Scientist: The target is a DUF5611 domain-containing protein from a Thermoplasmata archaeon. Its site is mostly helical, with neighbouring strands and loops.

The target sequence: MQRYPVRTSHRSQLTPEILQSKLTAEFGTAQIVDGAATARYGALERIAVHAEGRELEVDVTMNPKVPEDVARETINRYNRFLEAATGYSAKERAKRLRKSAAASD

The starting antibody Fv: VH: EVQLVESGGGLVQPGGSLRLSCAASGFSISDLHLHWVRQAPGKGLEWVASIYAVFGFTYYADSVKGRFTISADTSKNTAYLQMNSLRAEDTAVYYCARMFDDDDTYWGQGTLVTVSS VL: DIQMTQSPSSLSASVGDRVTITCRASQRVSEDEDLAWYQQKPGKAPKLLIYSASKRESGVPSRFSGSRSGTDFTLTISSLQPEDFATYYCQQYYPHSPPTFGQGTKVEIK

Structure prediction before any mutation:
Amino acid sequence: MQRYPVRTSHRSQLTPEILQSKLTAEFGTAQIVDGAATARYGALERIAVHAEGRELEVDVTMNPKVPEDVARETINRYNRFLEAATGYSAKERAKRLRKSAAASD
Amino acid sequence: EVQLVESGGGLVQPGGSLRLSCAASGFSISDLHLHWVRQAPGKGLEWVASIYAVFGFTYYADSVKGRFTISADTSKNTAYLQMNSLRAEDTAVYYCARMFDDDDTYWGQGTLVTVSS
Amino acid sequence: DIQMTQSPSSLSASVGDRVTITCRASQRVSEDEDLAWYQQKPGKAPKLLIYSASKRESGVPSRFSGSRSGTDFTLTISSLQPEDFATYYCQQYYPHSPPTFGQGTKVEIK
């Protein structure tokens, strides 16, 4: 389970319906299950996302034994979804995850 | 400030085992590839292994498949390289590196592994 | 896997010379391909010079330049300086793929 900081401009966009739409844009289909937007694609047997305060909480179940091209495409779409949902690129998220982890100490 | 600090290198006999650590600070290792790259004395750079920790994807050079295992502990922000069945040709400085899609590339100082009788 | 064939393996040049090092990728990858050039001095970790085939890293002198033509990548040192004696590596990094290194080019000052 991972929590991602969300840029101020995107914090109003963390509703289940908007998250479902953003998952659908990258993964083809998505459903709302118990308040979480949920999808599957490629190596992601399950991805479930919801708002936790000003952060996006992401829970994944992976099949690590997929062809390399499926793994790459899964990572590409995952990162595009996270950028769309959080407003931060993968590089920016790596820096902000470190800051968030340090603050919890 | 981004830092990568390798540790765990040393002298080991052929057939032995050693575990290297790469402690990262200044960024999270979970959502990007972290790499081990080695350099034998007087030789070029050779990619060894990579991990994309959040998905548990691991990749290995053919020369180390079945003998080396890369892993990560995201709670400690640390990656590991377990090296088993070591051979003389595994003697090298082992670097931990982050290589991202722009000028955001970082290398550790390296840790020496010597495999000798 | 993409292999990088780097040439020459070594060269000798005088201060002030124009030096050219070439790296060839074994196959063309998607438009997301990235290529870097590193300088390495003895006992040190590699130092990034060029990324994205042609972009200089911060603090790298303007005499270093990179270019691309298809699967051929070139590092040029327009006027070789004494501190440029080093080994140079090309490195391919395609997002979410393992990196691949050229064999290296040792540049020696005459």

Colleague: Numbering runs sequentially along each chain, not by an antibody scheme. All structures and outcomes here are computed predictions, not measurements.

Scientist: The first candidate is light S97->I, in CDR-L3, where the serine grazes target R72. What's the verdict?

Colleague: Neutral. Predicted binding is about the same, so the starting design remains our baseline. Isoleucine also just grazes R72, apparently adding little, and heavy S30 loses its hydrogen bond to target Q2.

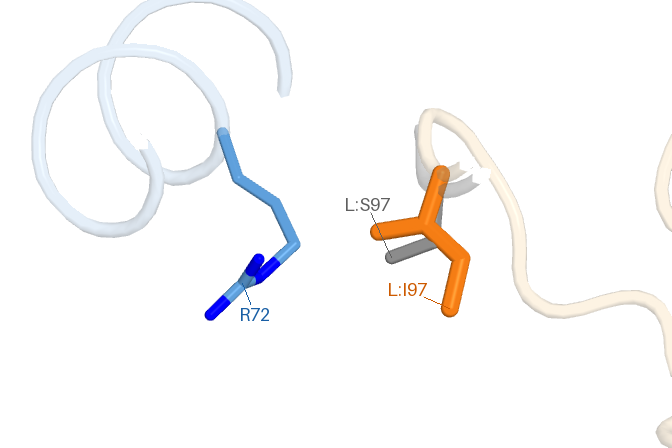
Light S97->I beside target R72, with the old side chain gray, the new one orange and target residues blue. Throughout, dashed lines are the polar contacts of just the one model drawn; a bond that most other predictions lack is treated as absent in the text.

Scientist: Heavy D31, in CDR-H1, rests against target Y4 and hydrogen-bonds to it. In which direction does D31->W push binding?

Colleague: Sharply downward, in the prediction. No reliable pose emerges, so the new contacts are unknown. A bulky indole may not fit where the small carboxylate meets the tyrosine.

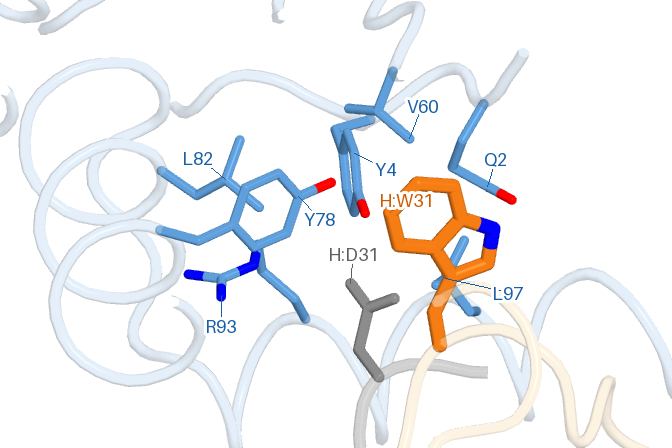
Heavy D31->W with nearby target residues, including Y4, Y78 and R93.

Scientist: Heavy S30 hydrogen-bonds to target Q2, and heavy F100, in CDR-H3, contacts target A90 and K91. Does pairing S30->I with F100->G undermine the baseline?

Colleague: No, it's predicted to build on it, and both carry forward. I30 lies against Q2, while G100 makes no lasting contact. Heavy D31 gains a salt bridge to target R93, and light Y94 meets target R72. Heavy D102 and D103 lose their salt bridges to K91, though D102 gains a backbone hydrogen bond to it. Removing the ring may let the loop resettle, but neither mutation is tested alone.

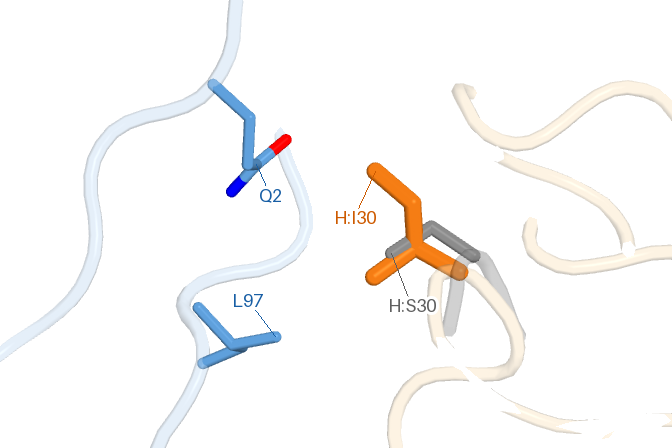
Heavy S30->I with target Q2 and L97.

Scientist: Light P95, in CDR-L3, only brushes target R72. What's the verdict on P95->N?

Colleague: Favourable: predicted binding improves, making this the baseline. Asparagine settles against R72, while light Y94 loses that contact. A more flexible, polar residue plausibly suits the arginine better.

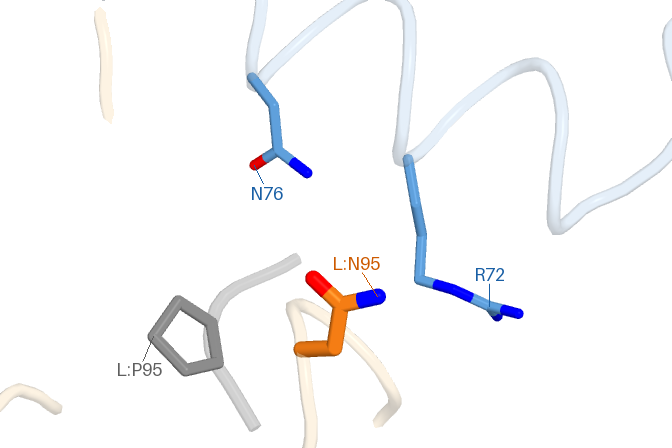
Light P95->N near target R72 and N76, with the old binder laid onto the new pose.

Scientist: Light S97 still skims target R72. In which direction does S97->I push binding on this baseline?

Colleague: Downward, by prediction, so serine stays. Isoleucine only skims target E68 and R72, perhaps leaving a greasy group poorly buried among charges.

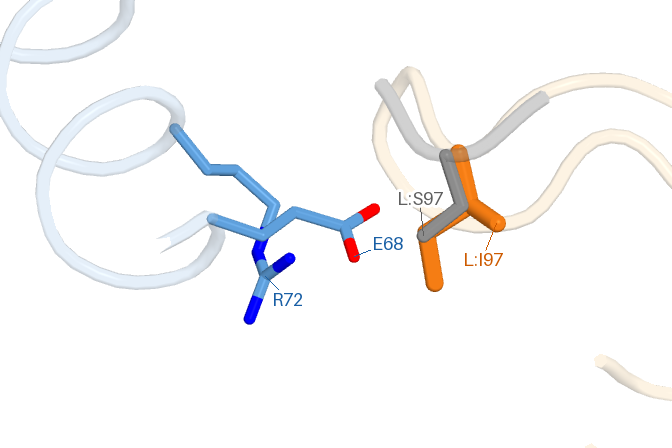
Light S97->I with target E68 and R72.

Scientist: Neither light E33, in CDR-L1, nor light Y93, in CDR-L3, holds a target contact. Does E33->N with Y93->T undermine the baseline?

Colleague: No, modelled binding improves, and both are kept. Neither new residue engages the target, but light N95 gains a hydrogen bond to target N76, while heavy Y59 loses its packing against target E68. The benefit looks indirect and can't be assigned to either mutation.

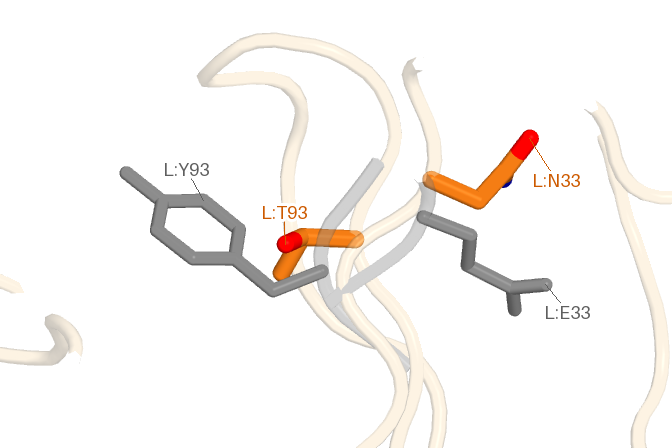
Light E33->N and Y93->T, with no target residue close enough to draw.

Scientist: In CDR-H2, heavy F55 contacts target L44, M62, T74, I75 and Y78. Heavy F57 covers target A43, M62, A71 and I75, and heavy Y59 grazes target E68. What's the verdict on F55->I, F57->N and Y59->T together?

Colleague: Unfavourable, with far weaker predicted binding. I55 keeps only L44 and I75, N57 hardly reaches A71, and T59 grazes E68. The likely cost is uncovering a largely hydrophobic patch that suits two broad rings, though the mutations aren't separated.

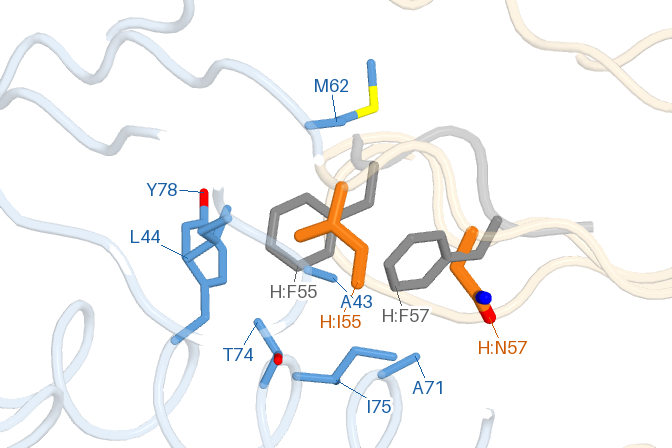
Heavy F55->I and F57->N against target residues including L44, M62, A71 and I75.

Scientist: Light H96 touches target I75 and hydrogen-bonds to target N76, while light S97 brushes target R72. In which direction does H96->L with S97->I push binding?

Colleague: Downward, as modelled. Leucine contacts R72 and I75, and isoleucine skims target E68. Light positions 95 and 96 both lose their hydrogen bonds to N76, which the added packing apparently can't repay.

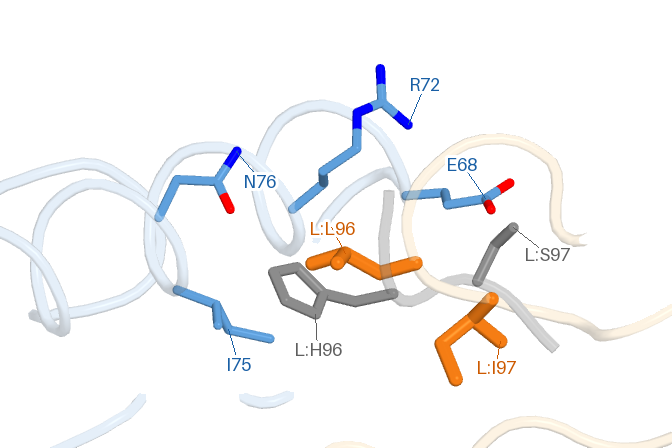
Light H96->L and S97->I with target E68, R72, I75 and N76.

Scientist: Heavy V54 lightly touches target Y4, V60 and Y78, light S97 grazes target R72, and light P98 has no stable contact. Does combining heavy V54->Q with light S97->I and P98->R undermine the baseline?

Colleague: No, it builds on it in the prediction, and all three carry forward. Q54 lies against Y78 and hydrogen-bonds to it, I97 now packs against R72, and light R98 meets target E68 with a salt bridge. Heavy Y59 regains E68, while light H96 loses its bond to target N76. The new polar pairings plausibly help, but individual credit is uncertain.

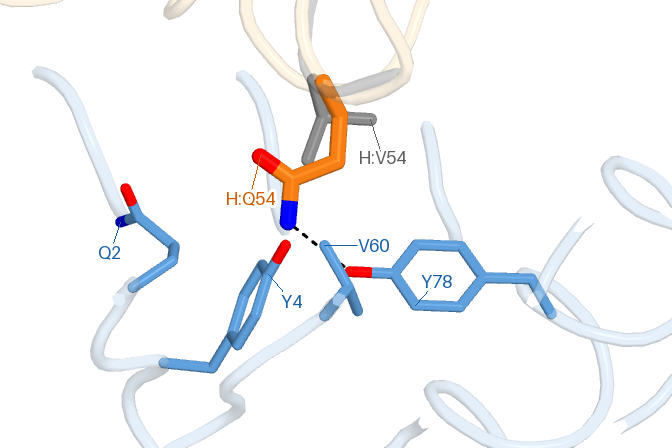
Heavy V54->Q with target Q2, Y4, V60 and Y78.

Scientist: Heavy F57 now covers target A43, M62, P64, A71 and I75, and heavy D104 leans on target K91. What's the verdict on F57->Y with D104->P?

Colleague: Unfavourable, with weaker computed binding. Tyrosine adds target V66 and a hydrogen bond to the backbone of target N63, but gives up I75. Proline keeps K91, yet heavy D102 loses its backbone bond there, and heavy Q54 loses packing against target Y78. Either a shifted ring or a stiffened CDR-H3 could be responsible.

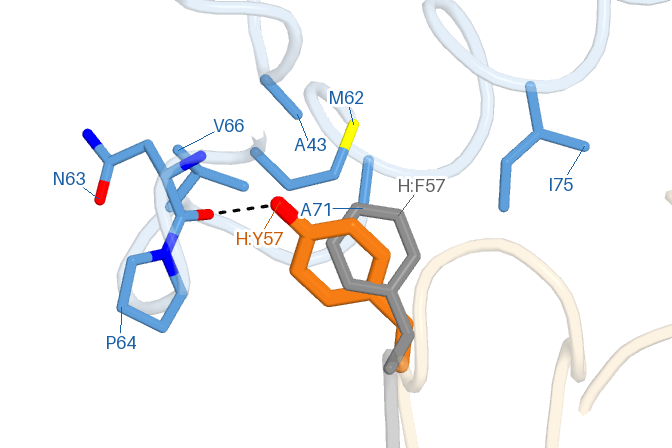
Heavy F57->Y with target residues including M62, N63, V66 and I75.

Scientist: Heavy D103 just reaches target K91, while light D34 and H96 currently hold no contact. In which direction does heavy D103->A with light D34->S and H96->L push binding?

Colleague: Nowhere much; predicted binding stays put, as does the baseline. None of the replacements engages the target. Heavy L32 picks up target A94 and light I97 picks up target E68, possibly offsetting the loss of heavy D102's backbone bond to K91.

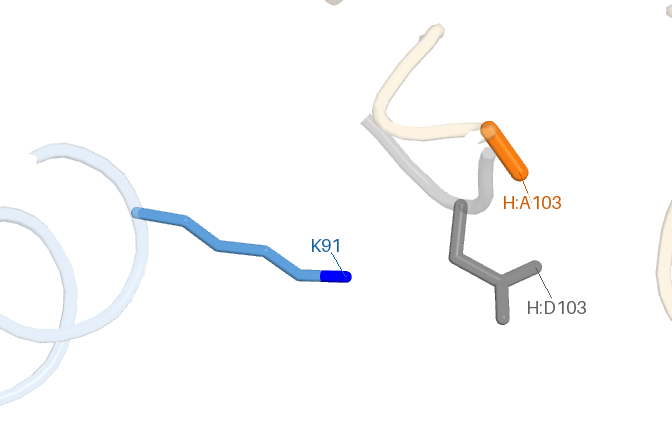
Heavy D103->A beside target K91.

Scientist: Heavy S28, in CDR-H1, touches target L97 and shares a backbone-to-backbone hydrogen bond with target A94. Does S28->L undermine the baseline?

Colleague: Yes, it's predicted to. Leucine keeps both contacts and adds none, while light R98 loses packing against target E68. The local contacts don't explain the decline.

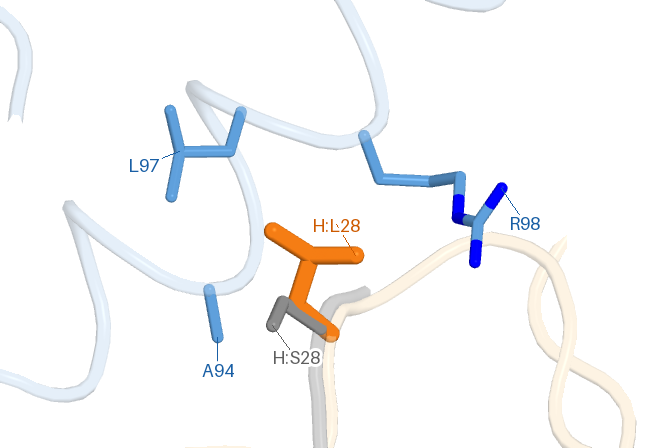
Heavy S28->L with target A94, L97 and R98.

Scientist: What's the verdict on heavy S28->L with light E31->G and K55->N? The serine contacts target A94 and L97, while neither light residue has a steady partner.

Colleague: Unfavourable: expected binding is weaker. Leucine keeps the serine's contacts, and both light positions remain unengaged, so the cause is again unclear.

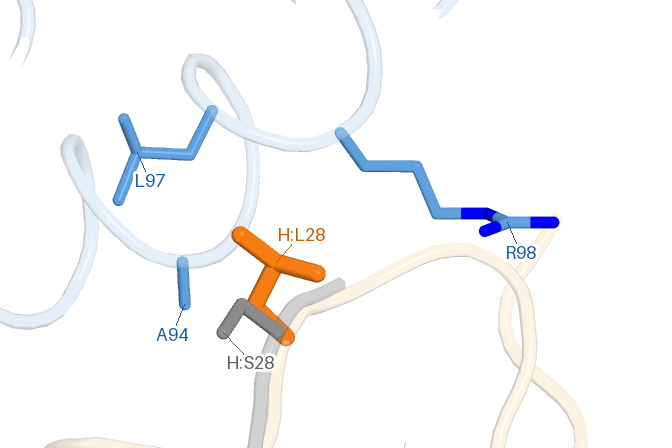
Heavy S28->L, one of this candidate's mutations, near target A94, L97 and R98.

Scientist: In which direction does heavy S28->L push binding alongside heavy T105->D? The serine has those same partners, and the CDR-H3 threonine has none.

Colleague: Steeply downward, as computed. Leucine adds target R98, and D105 stays unengaged, but packing is lost between heavy F27 and target A94, and between heavy Q54 and target Y78. The drop exceeds that for leucine alone, suggesting the added charge hurts indirectly in this pairing.

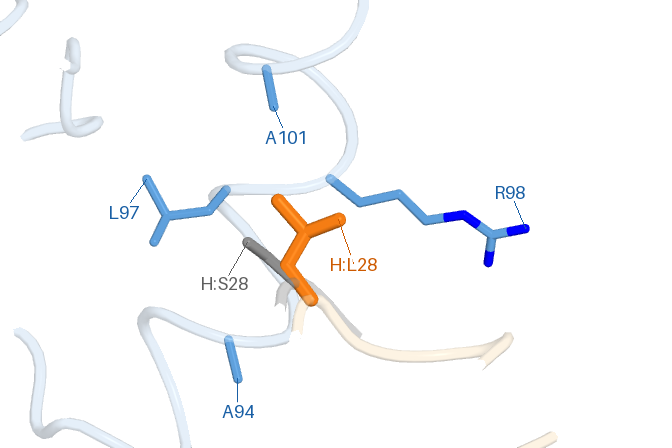
Heavy S28->L with target A94, L97, R98 and A101.

Scientist: Heavy D104 rests on target K91. Does D104->F undermine the baseline?

Colleague: No, it keeps pace in the prediction, and isn't adopted. The ring contacts K91 and target A94. Heavy D103 regains its salt bridge to K91 while heavy D102 loses its backbone bond, apparently an even trade.

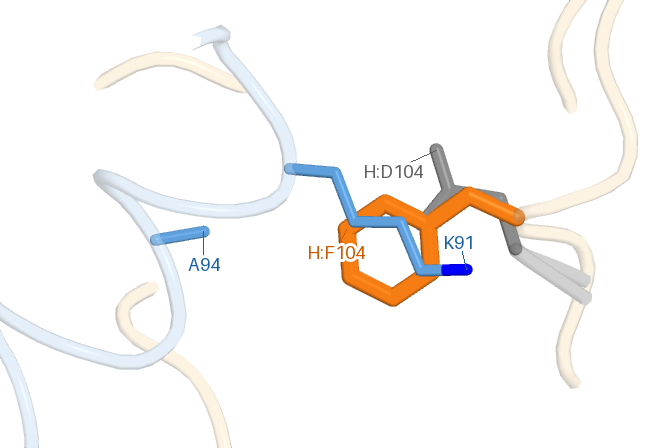
Heavy D104->F with target K91 and A94.

Scientist: Heavy S28 still meets target A94 and L97, and light H96 has no lasting contact. What's the verdict on S28->L with H96->L?

Colleague: Unfavourable, with weaker modelled binding. Heavy L28 keeps the backbone bond but loses L97, and light L96 adds no contact. That loss may contribute, although the other L28 candidates decline without it.

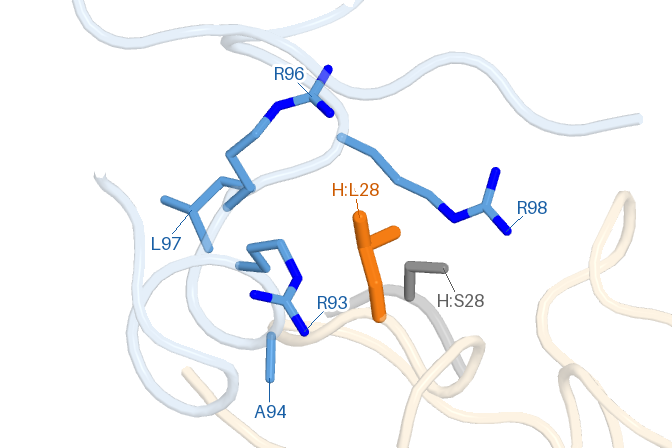
Heavy S28->L with target R93, A94, R96, L97 and R98.

Scientist: Which design comes out best overall?

Colleague: The one carrying heavy S30->I, V54->Q and F100->G, with light E33->N, Y93->T, P95->N, S97->I and P98->R. It's predicted to bind far better than the start, with a confidently modelled interface.

Its sequence: VH: EVQLVESGGGLVQPGGSLRLSCAASGFSIIDLHLHWVRQAPGKGLEWVASIYAQFGFTYYADSVKGRFTISADTSKNTAYLQMNSLRAEDTAVYYCARMGDDDDTYWGQGTLVTVSS VL: DIQMTQSPSSLSASVGDRVTITCRASQRVSEDNDLAWYQQKPGKAPKLLIYSASKRESGVPSRFSGSRSGTDFTLTISSLQPEDFATYYCQQTYNHIRPTFGQGTKVEIK

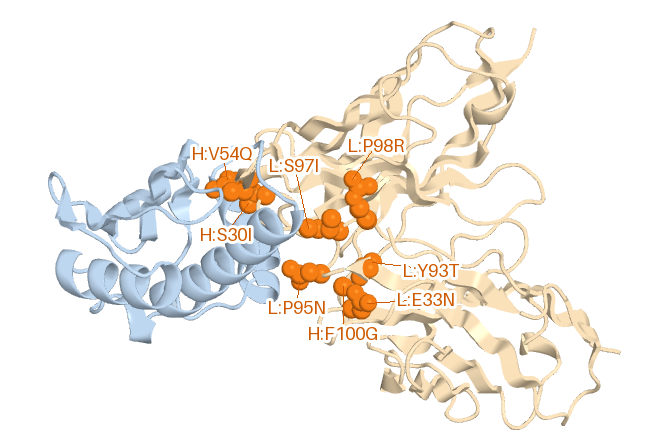
The whole final complex, target pale blue and binder pale orange, with side chains that differ from the start as orange spheres.

Scientist: So what does this target want from a binder?

Colleague: The predictions favour phenylalanines at heavy 55 and 57, covering the hydrophobic patch around target M62 and I75. Around them, they favour hydrogen-bonding side chains: heavy D31 for target Y4, heavy Y52 for target N79, and heavy Q54 for target Y78. Heavy S28 and D102 add backbone bonds to target A94 and K91. Light Y94, N95 and I97 gather around target R72, while light R98 supplies a positive charge for target E68.

They disfavour tryptophan at heavy 31, leucine at heavy 28, and shrinking heavy F55, F57 and Y59 together. Context matters too: isoleucine at light 97 is neutral or harmful alone, and features in a predicted gain only alongside heavy Q54 and light R98.